Engineer: The target is a CspA-family cold shock protein from the Rhizobium/Agrobacterium group: MPSGRIIKWMTDRGFGFIQEDGERGNAGDFVHISAMPDTDAPRIGQRFDFDRVTGMDGRTKAVNVREVTTWGEAAYL

The starting antibody Fv is: VH: QVQLVQSGAEVKKPGASVKVSCKASGYTSTNYFMNWVRQAPGQGLEWMGEISDFPDSPYYDEKFQGRVTMTRDTSISTAYMELSRLRSDDTAVYYCARTDFSGDPAIDYWGQGTTVTVSS VL: DIQMTQSPSFLSASVGDRVTITCRASQSVDDWLAWYQQKPEKAPKRLIYKASTLQSGVPSRFSGSGSGTEFTLTISSLQPEDFATYYCQQYYSDSYTFGQGTKLEIK

The predicted pose of the binder on its target:
Amino acid sequence: MPSGRIIKWMTDRGFGFIQEDGERGNAGDFVHISAMPDTDAPRIGQRFDFDRVTGMDGRTKAVNVREVTTWGEAAYL
Amino acid sequence: QVQLVQSGAEVKKPGASVKVSCKASGYTSTNYFMNWVRQAPGQGLEWMGEISDFPDSPYYDEKFQGRVTMTRDTSISTAYMELSRLRSDDTAVYYCARTDFSGDPAIDYWGQGTTVTVSS
Amino acid sequence: DIQMTQSPSFLSASVGDRVTITCRASQSVDDWLAWYQQKPEKAPKRLIYKASTLQSGVPSRFSGSGSGTEFTLTISSLQPEDFATYYCQQYYSDSYTFGQGTKLEIK
Repeated sequence: MPSGRIIKWMTDRGFGFIQEDGERGNAGDFVHISAMPDTDAPRIGQRFDFDRVTGMDGRTKAVNVREVTTWGEAAYL
Repeated sequence: QVQLVQSGAEVKKPGASVKVSCKASGYTSTNYFMNWVRQAPGQGLEWMGEISDFPDSPYYDEKFQGRVTMTRDTSISTAYMELSRLRSDDTAVYYCARTDFSGDPAIDYWGQGTTVTVSS
Repeated sequence: DIQMTQSPSFLSASVGDRVTITCRASQSVDDWLAWYQQKPEKAPKRLIYKASTLQSGVPSRFSGSGSGTEFTLTISSLQPEDFATYYCQQYYSDSYTFGQGTKLEIK
């Protein structure tokens, strides 16, 4: 399951790019704000977990973007 | 390959409107932005805005806000740009151009252009 | 809006010359910059994207460099078919802007 960082955000157009951890030198995966967990624009460098889907035209995008769950919060409940 | 085929040249009077069409072919996609860019005679390129199928589309450059309307008909893979209250300095070639999202959002496919001439 | 300023606006050079065109942004665009070639009566063609990535099918004599506010397009050995107008374009902000263009004539 991919995790990555927001590397670009077009605030007024409502989209950006998330780069998977360990990837280098690319624009990352396209993500529309409708796939984000929050209606506020994300910050550059903010980390998320996400799913990757391939469209009918072979292009990929990030969907079901989620806040990274810290394992420390779940450890004692 | 992707091809963008635009409607033919138009001659208009000041105060009129023009609607340019742009038909995409080559492969089917609903996840793209169609950009509109114009070029006045002997001048540079001027970005007008973009349209997609996302809810917060279209997006217009401030210079054209209030005069431009961008629409699309996905059933025929066609985008439209309408510019109203035309004046002589709207004389230009109007291009549609796609953004391919696989790794880079820069414009990468251009239509052949549509000449719009506005004269009294 | 982010203003893009190219220099020179007009350039005359000989076949075989090394040519450099500069593009300056009014504020940082990081590396979200593309270069286009436009021949008379034709649509623009993308040469370079992400400041330095060569578009597939573009001859290796074309290269791009820079980040932030200053960028260059270089043609290492000018060919007759390189007669064209060249544009830089930022795609960093929500509203894209182009440079005013550099017209390259071949002597």

What is the site like?

Analyst: The modelled site includes the target's aromatic strand residues Phe15, Phe17, Phe30 and His32, the basic Lys8, Arg13, Arg59 and Lys61, and the acidic loop residues Asp12 and Asp57. Every structure and binding effect here is computed, not measured. Numbering is sequential along each chain. Binder residues carry VH or VL, and all others are the target's.

Engineer: The first mutant combines VH Y32E, VH R98Q and VL D94S. VH Tyr32 has no stable contact, VH Arg98 sits near Arg59, and VL Asp94 lies against Met10 and hydrogen-bonds to the backbone of Asp12 and Arg13. Do these replacements compromise recognition?

Analyst: Yes, predicted recognition is severely compromised. No reliable pose emerges. Disturbing those backbone bonds may matter, but the three effects cannot be separated.

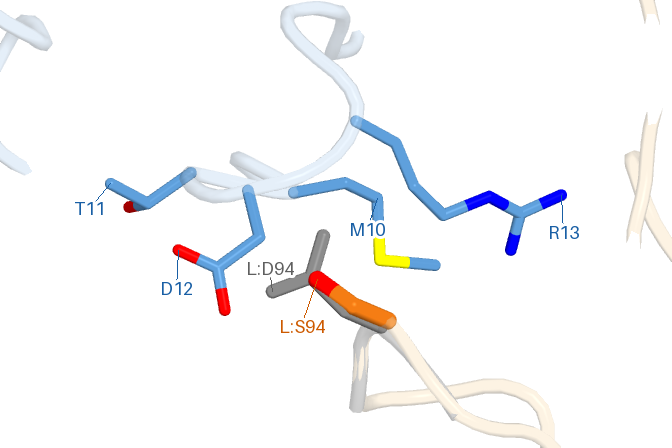
VL D94S is overlaid on the earlier pose near target Met10, Asp12 and Arg13, with the old side chain gray, the new one orange and the target blue. Here and below, any dashes link polar atoms that lie close in one sampled model; a bond that most other predictions lack is treated as absent in the text.

Engineer: VH Asp56 only grazes Arg13, Gly14, His32 and Ile33. Categorise VH D56A: affinity-enhancing, affinity-reducing or affinity-neutral.

Analyst: Affinity-neutral in the prediction, so the start remains the running best. Alanine makes no lasting contact, and the carboxylate seems dispensable.

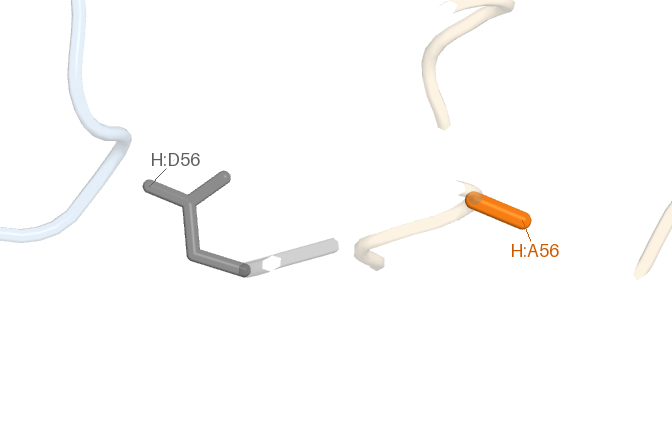
VH D56A is shown with the old binder overlaid on the new pose.

Engineer: VH Phe54 rests on Phe30 and His32, while VL Tyr91 brushes Lys8 and Met10. Which direction does affinity move with VH F54Y plus VL Y91D?

Analyst: Predicted affinity stays about put, and neither is kept. Both new residues retain the old contacts. VL Lys50 and VL Thr53 reach Asn26, while VL Tyr92 stops leaning on Lys8.

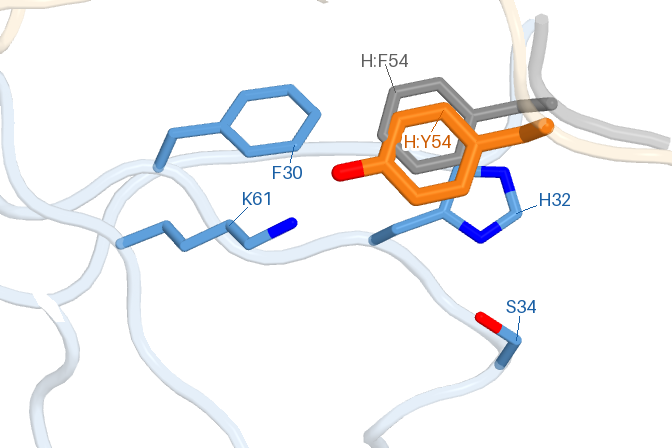
VH F54Y is shown with target Phe30, His32, Ser34 and Lys61.

Engineer: VH Thr99 has no regular partner, and VL Ser93 skims Met10 and Arg13. Would VH T99I with VL S93T bind weaker or stronger than the running best?

Analyst: Stronger, by prediction, and this becomes the running best. Both new residues touch the target only lightly. VL Lys50 meets Asn26 and VL Asp94 bonds to the Thr11 backbone, though some packing on Arg59 and Lys8 goes. The bulkier side chains may settle their loops, but neither earns the credit alone.

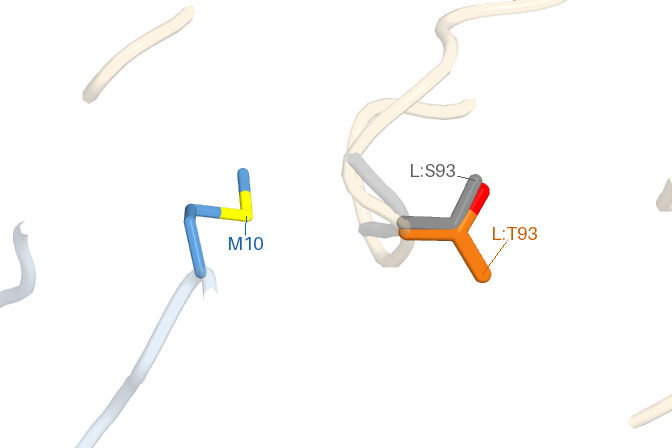
VL S93T is shown with target Met10.

Engineer: Next come VH F54Y, S102N and D104S. VH Phe54 sits against Phe30 and His32, VH Ser102 grazes Gly28, and VH Asp104 grazes Phe17. Is that a gain or a loss for binding?

Analyst: A predicted gain, and all three carry forward. VH Tyr54 rests on His32, VH Asn102 brushes Phe17, Asn26 and Gly28, and VH Ser104 still skims Phe17. Removing a charge beside that ring may help, though this mutant does not isolate it.

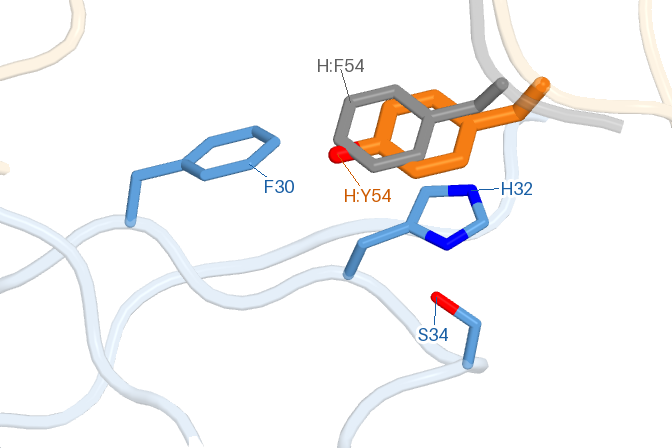
VH F54Y is shown with target Phe30, His32 and Ser34.

Engineer: VH Glu50 forms a salt bridge with Arg13. Tell me whether VH E50D leaves binding better or worse than the running best.

Analyst: Far worse, as modelled. The bridge survives, but the pose moves, separating VH Trp47 from Arg13, VH Ile99 from Phe15 and VH Phe101 from Phe30. Aspartate is one carbon shorter, so keeping the bridge probably pulls the binder out of register.

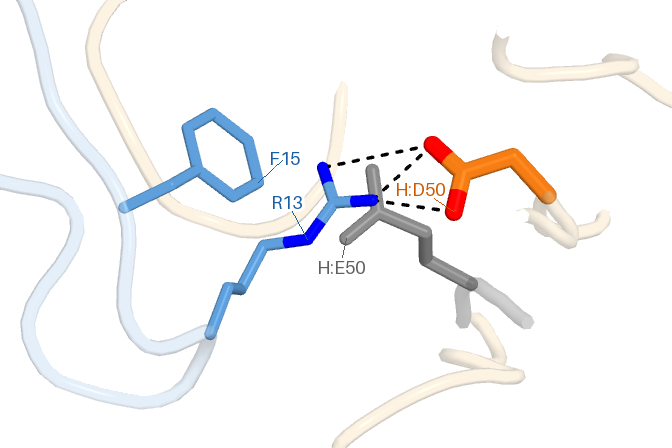
VH E50D is shown with target Arg13 and Phe15.

Engineer: VH Ser104 has only a glancing contact with Phe17. Does VH S104W compromise recognition?

Analyst: Yes, computed recognition is compromised, so serine stays. Tryptophan merely brushes Asn26. VH Asp100 gains a salt bridge to Arg59, but VH Ile99 leaves Phe15 and VH Phe101 leaves Arg59, suggesting that the large ring disturbs CDR-H3.

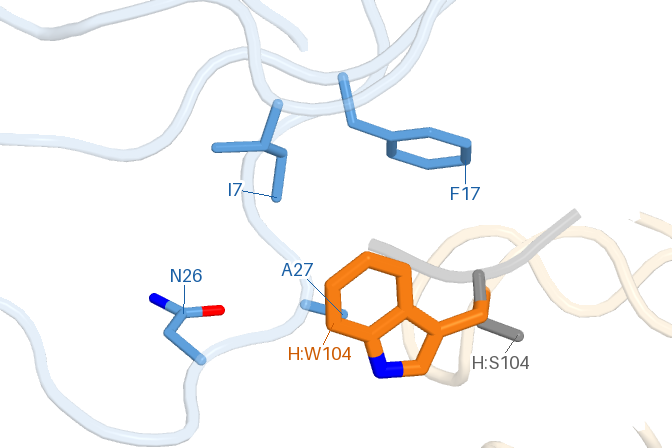
VH S104W is shown with target Ile7, Phe17, Asn26 and Ala27.

Engineer: VH Tyr32 still lacks a stable contact, and VL Tyr91 grazes Lys8 and Met10. Categorise the effect of VH Y32R plus VL Y91D on affinity.

Analyst: Strongly affinity-reducing, by prediction. Neither new residue holds the target, the binder shifts, and CDR-H3 loses packing on Phe15 and Arg59. VL Y91D was tolerated earlier, which casts suspicion on the arginine, perhaps a poor match for a site with so many basic residues.

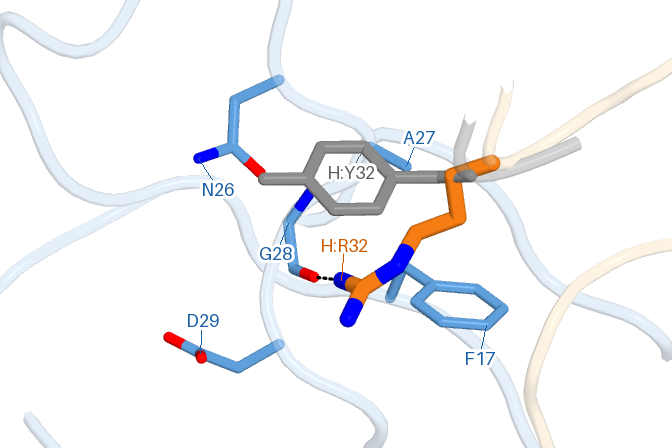
VH Y32R is shown with the old binder overlaid on the new pose, near target Phe17 and Asn26 to Asp29.

Engineer: VL Tyr96 lies against Met10 and Arg13 and hydrogen-bonds to the latter. Which way does affinity move with VL Y96W?

Analyst: Sharply downward in the model. Tryptophan still touches Arg13 but loses the hydrogen bond and Met10, and the altered pose costs CDR-H3 packing. The position probably needs tyrosine's size and hydroxyl.

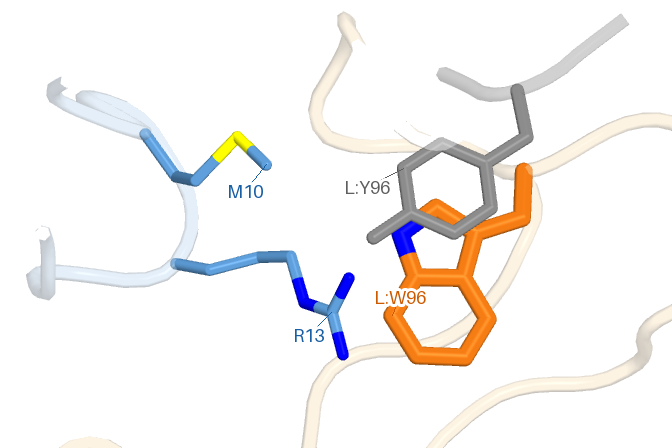
VL Y96W is shown with target Met10 and Arg13.

Engineer: VH Tyr59 covers Asp12 and Arg13. Would VH Y59R bind weaker or stronger than the running best?

Analyst: Much weaker, the prediction says. There is no dependable pose to inspect, but swapping a ring for a positive charge beside Arg13 plausibly turns packing into repulsion.

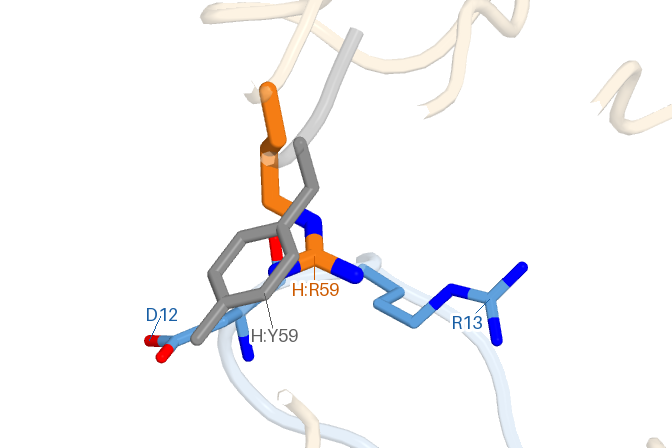
VH Y59R is shown with target Asp12 and Arg13.

Engineer: VH Ala106, in CDR-H3, makes no consistent contact. Is VH A106S a gain or a loss?

Analyst: A computed gain, giving a new running best. Serine makes no consistent contact either, and the backbone bond between VH Gly103 and Gly28 disappears. The contacts do not explain this result.

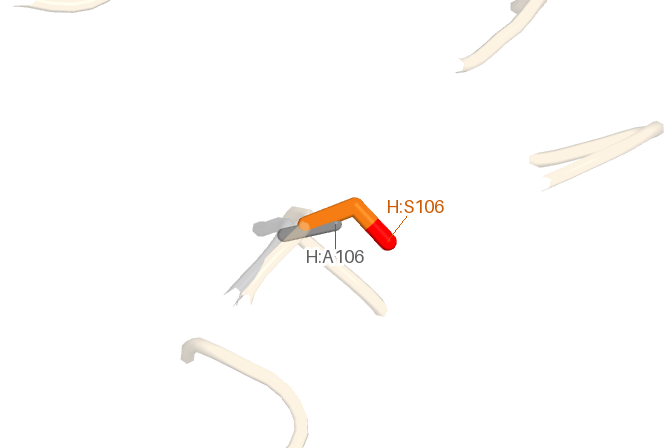
VH A106S is shown with no target residue close enough to draw.

Engineer: VH Tyr32 remains without a partner, and VL Tyr91 still skims Lys8 and Met10. Tell me whether VH Y32S plus VL Y91D leaves binding better or worse.

Analyst: Better, as predicted, and both are kept. VH Ser32 brushes Asp57 and Arg59, and VL Asp91 bonds to Lys8 through its own backbone. VH Tyr54 bonds to Lys61, while VH Phe101 and VH Gly103 pair backbone to backbone with Phe30 and Gly28. The small serine may let CDR-H3 settle along that strand, although its share is not isolated.

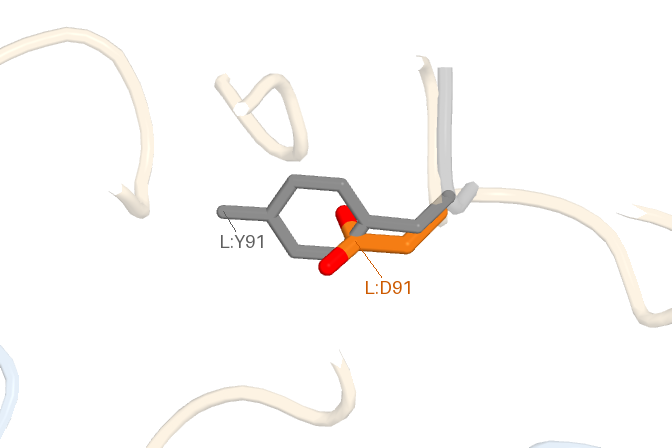
VL Y91D is shown with no target residue drawn.

Engineer: VH Ser32 grazes Asp57 and Arg59, VL Thr53 hydrogen-bonds to Asn26, and VL Tyr96 holds Met10 and Arg13. Do VH S32G, VL T53P and VL Y96K together compromise recognition?

Analyst: Yes, severely, in the prediction. The pose changes, glycine loses contact, proline touches Asn26 without the hydrogen bond, and lysine puts a positive charge near Arg13. That repulsion is a likely contributor, but any of the three could hurt.

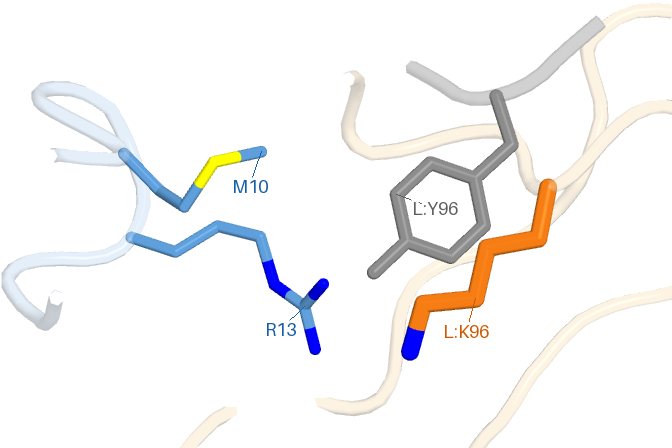
VL Y96K is shown with target Met10 and Arg13.

Engineer: VH Tyr27 just reaches Asp57, and VH Arg98 lies against Arg59 despite their like charges. How would you categorise VH Y27E plus VH R98W?

Analyst: Strongly affinity-reducing, as computed. Neither new residue keeps a contact. Despite new bonds to Asp57 and Lys8 elsewhere, CDR-H3 loses its Phe15 packing and its backbone bonds with Arg59 and Phe30. Either old residue may be supporting that loop.

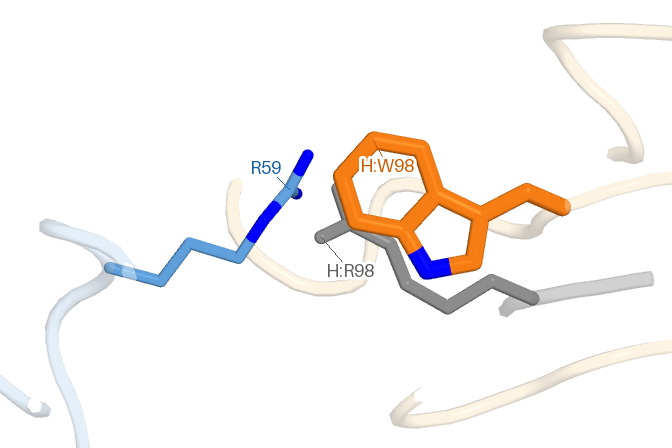
VH R98W is shown with target Arg59.

Engineer: VL Asp94 nestles against Met10, Asp12 and Arg13, bonding to the backbone of the latter two despite the charge on Asp12. Where does affinity go with VL D94R?

Analyst: Steeply downward, by prediction, with no trustworthy pose. Arginine might complement Asp12, but its side chain cannot accept hydrogen bonds as aspartate does, and it probably repels Arg13.

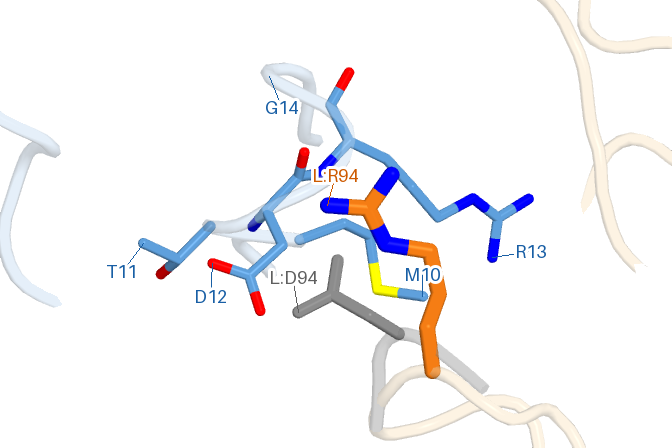
VL D94R is overlaid on the earlier pose beside target Met10 to Gly14.

Engineer: VH Ser104 skims Phe17, and the framework residue VL Tyr49 has no stable contact. Would VH S104H with VL Y49H bind weaker or stronger?

Analyst: Much weaker is the expectation. VH His104 touches Gly58 and bonds to its backbone, while VL His49 finds no partner. CDR-H3 loses contacts with Phe15, Phe30 and Arg59. As with tryptophan, a ring at VH position 104 may distort the loop, though the VL replacement could contribute.

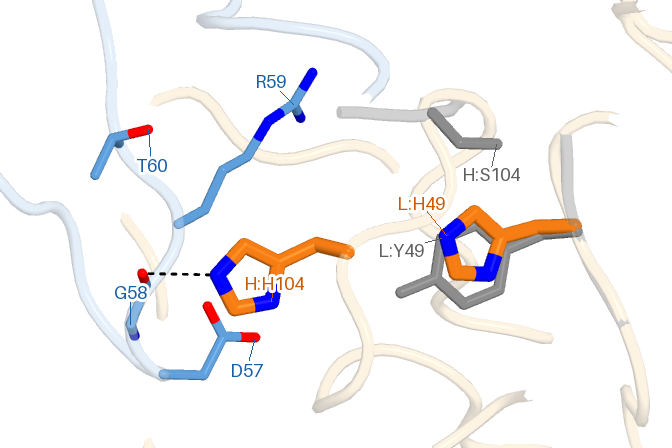
VH S104H and VL Y49H are shown with the old binder overlaid on the new pose, near target Asp57 to Thr60.

Engineer: VH Phe33 rests on Phe15 and Phe30, and VH Tyr59 on Asp12 and Arg13. Is VH F33P plus VH Y59R a gain or a loss?

Analyst: A large predicted loss. Both positions keep their partners, but VH Arg59 brings like charge to Arg13, and VH Tyr54 leaves His32 and Lys61. VH Y59R was already damaging alone, so the proline's effect is unclear.

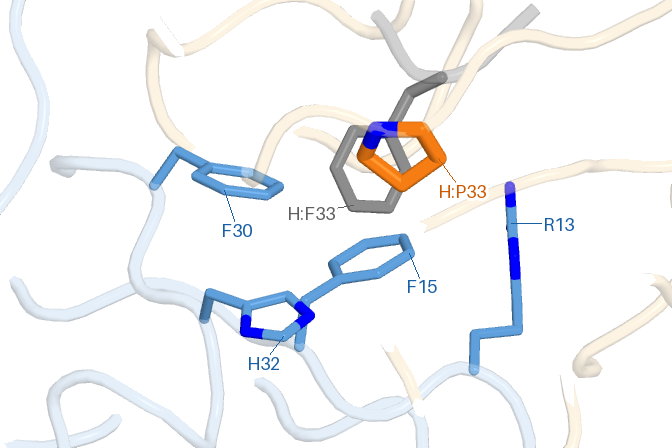
VH F33P is shown with target Arg13, Phe15, Phe30 and His32.

Engineer: Which design is best overall?

Analyst: The one carrying VH Y32S, F54Y, T99I, S102N, D104S and A106S, with VL Y91D and S93T: VH: QVQLVQSGAEVKKPGASVKVSCKASGYTSTNSFMNWVRQAPGQGLEWMGEISDYPDSPYYDEKFQGRVTMTRDTSISTAYMELSRLRSDDTAVYYCARIDFNGSPSIDYWGQGTTVTVSS VL: DIQMTQSPSFLSASVGDRVTITCRASQSVDDWLAWYQQKPEKAPKRLIYKASTLQSGVPSRFSGSGSGTEFTLTISSLQPEDFATYYCQQDYTDSYTFGQGTKLEIK

It is predicted to bind far better than the start, with a confidently modelled interface.

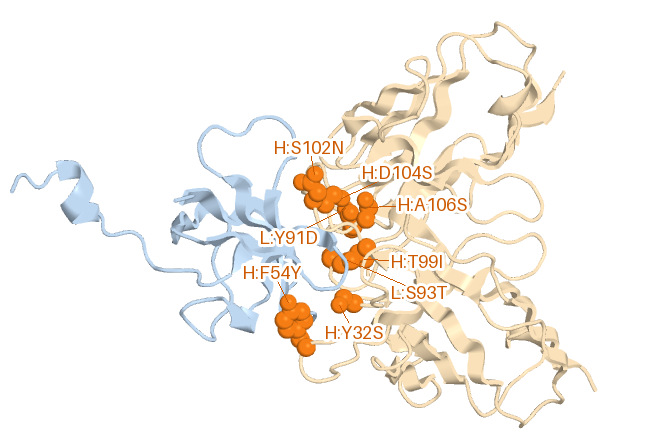
The final complex shows the target in pale blue and the binder in pale orange, with side chains that differ from the start as orange spheres.

Engineer: What does this target want from a binder?

Analyst: The predictions favor enclosing Arg13 with the aromatic VH Trp47, VH Tyr59 and VL Tyr96, with the full reach of VH Glu50 for the salt bridge and VL Asp94 for the loop's backbone. Single replacements give the clearest evidence here, at all but VH Trp47.

In the best model, the hydrophobic VH Phe33, Ile99, Phe101 and Pro105 cover the target's Phe15, Phe17 and Phe30, while the CDR-H3 backbone pairs with Gly28 and Phe30. At the rim, VH Tyr54 meets His32 and Lys61, and VL hydrogen bonds hold Lys8 and Asn26. Small, polar serines are favored at VH positions 32, 104 and 106, though only the last improved the design alone.

The predictions disfavor positive charge near Arg13, a shorter acid at VH position 50, a larger ring at VL position 96 and bulk at VH position 104. New contacts elsewhere do not seem to repay lost CDR-H3 packing on the target's aromatic face.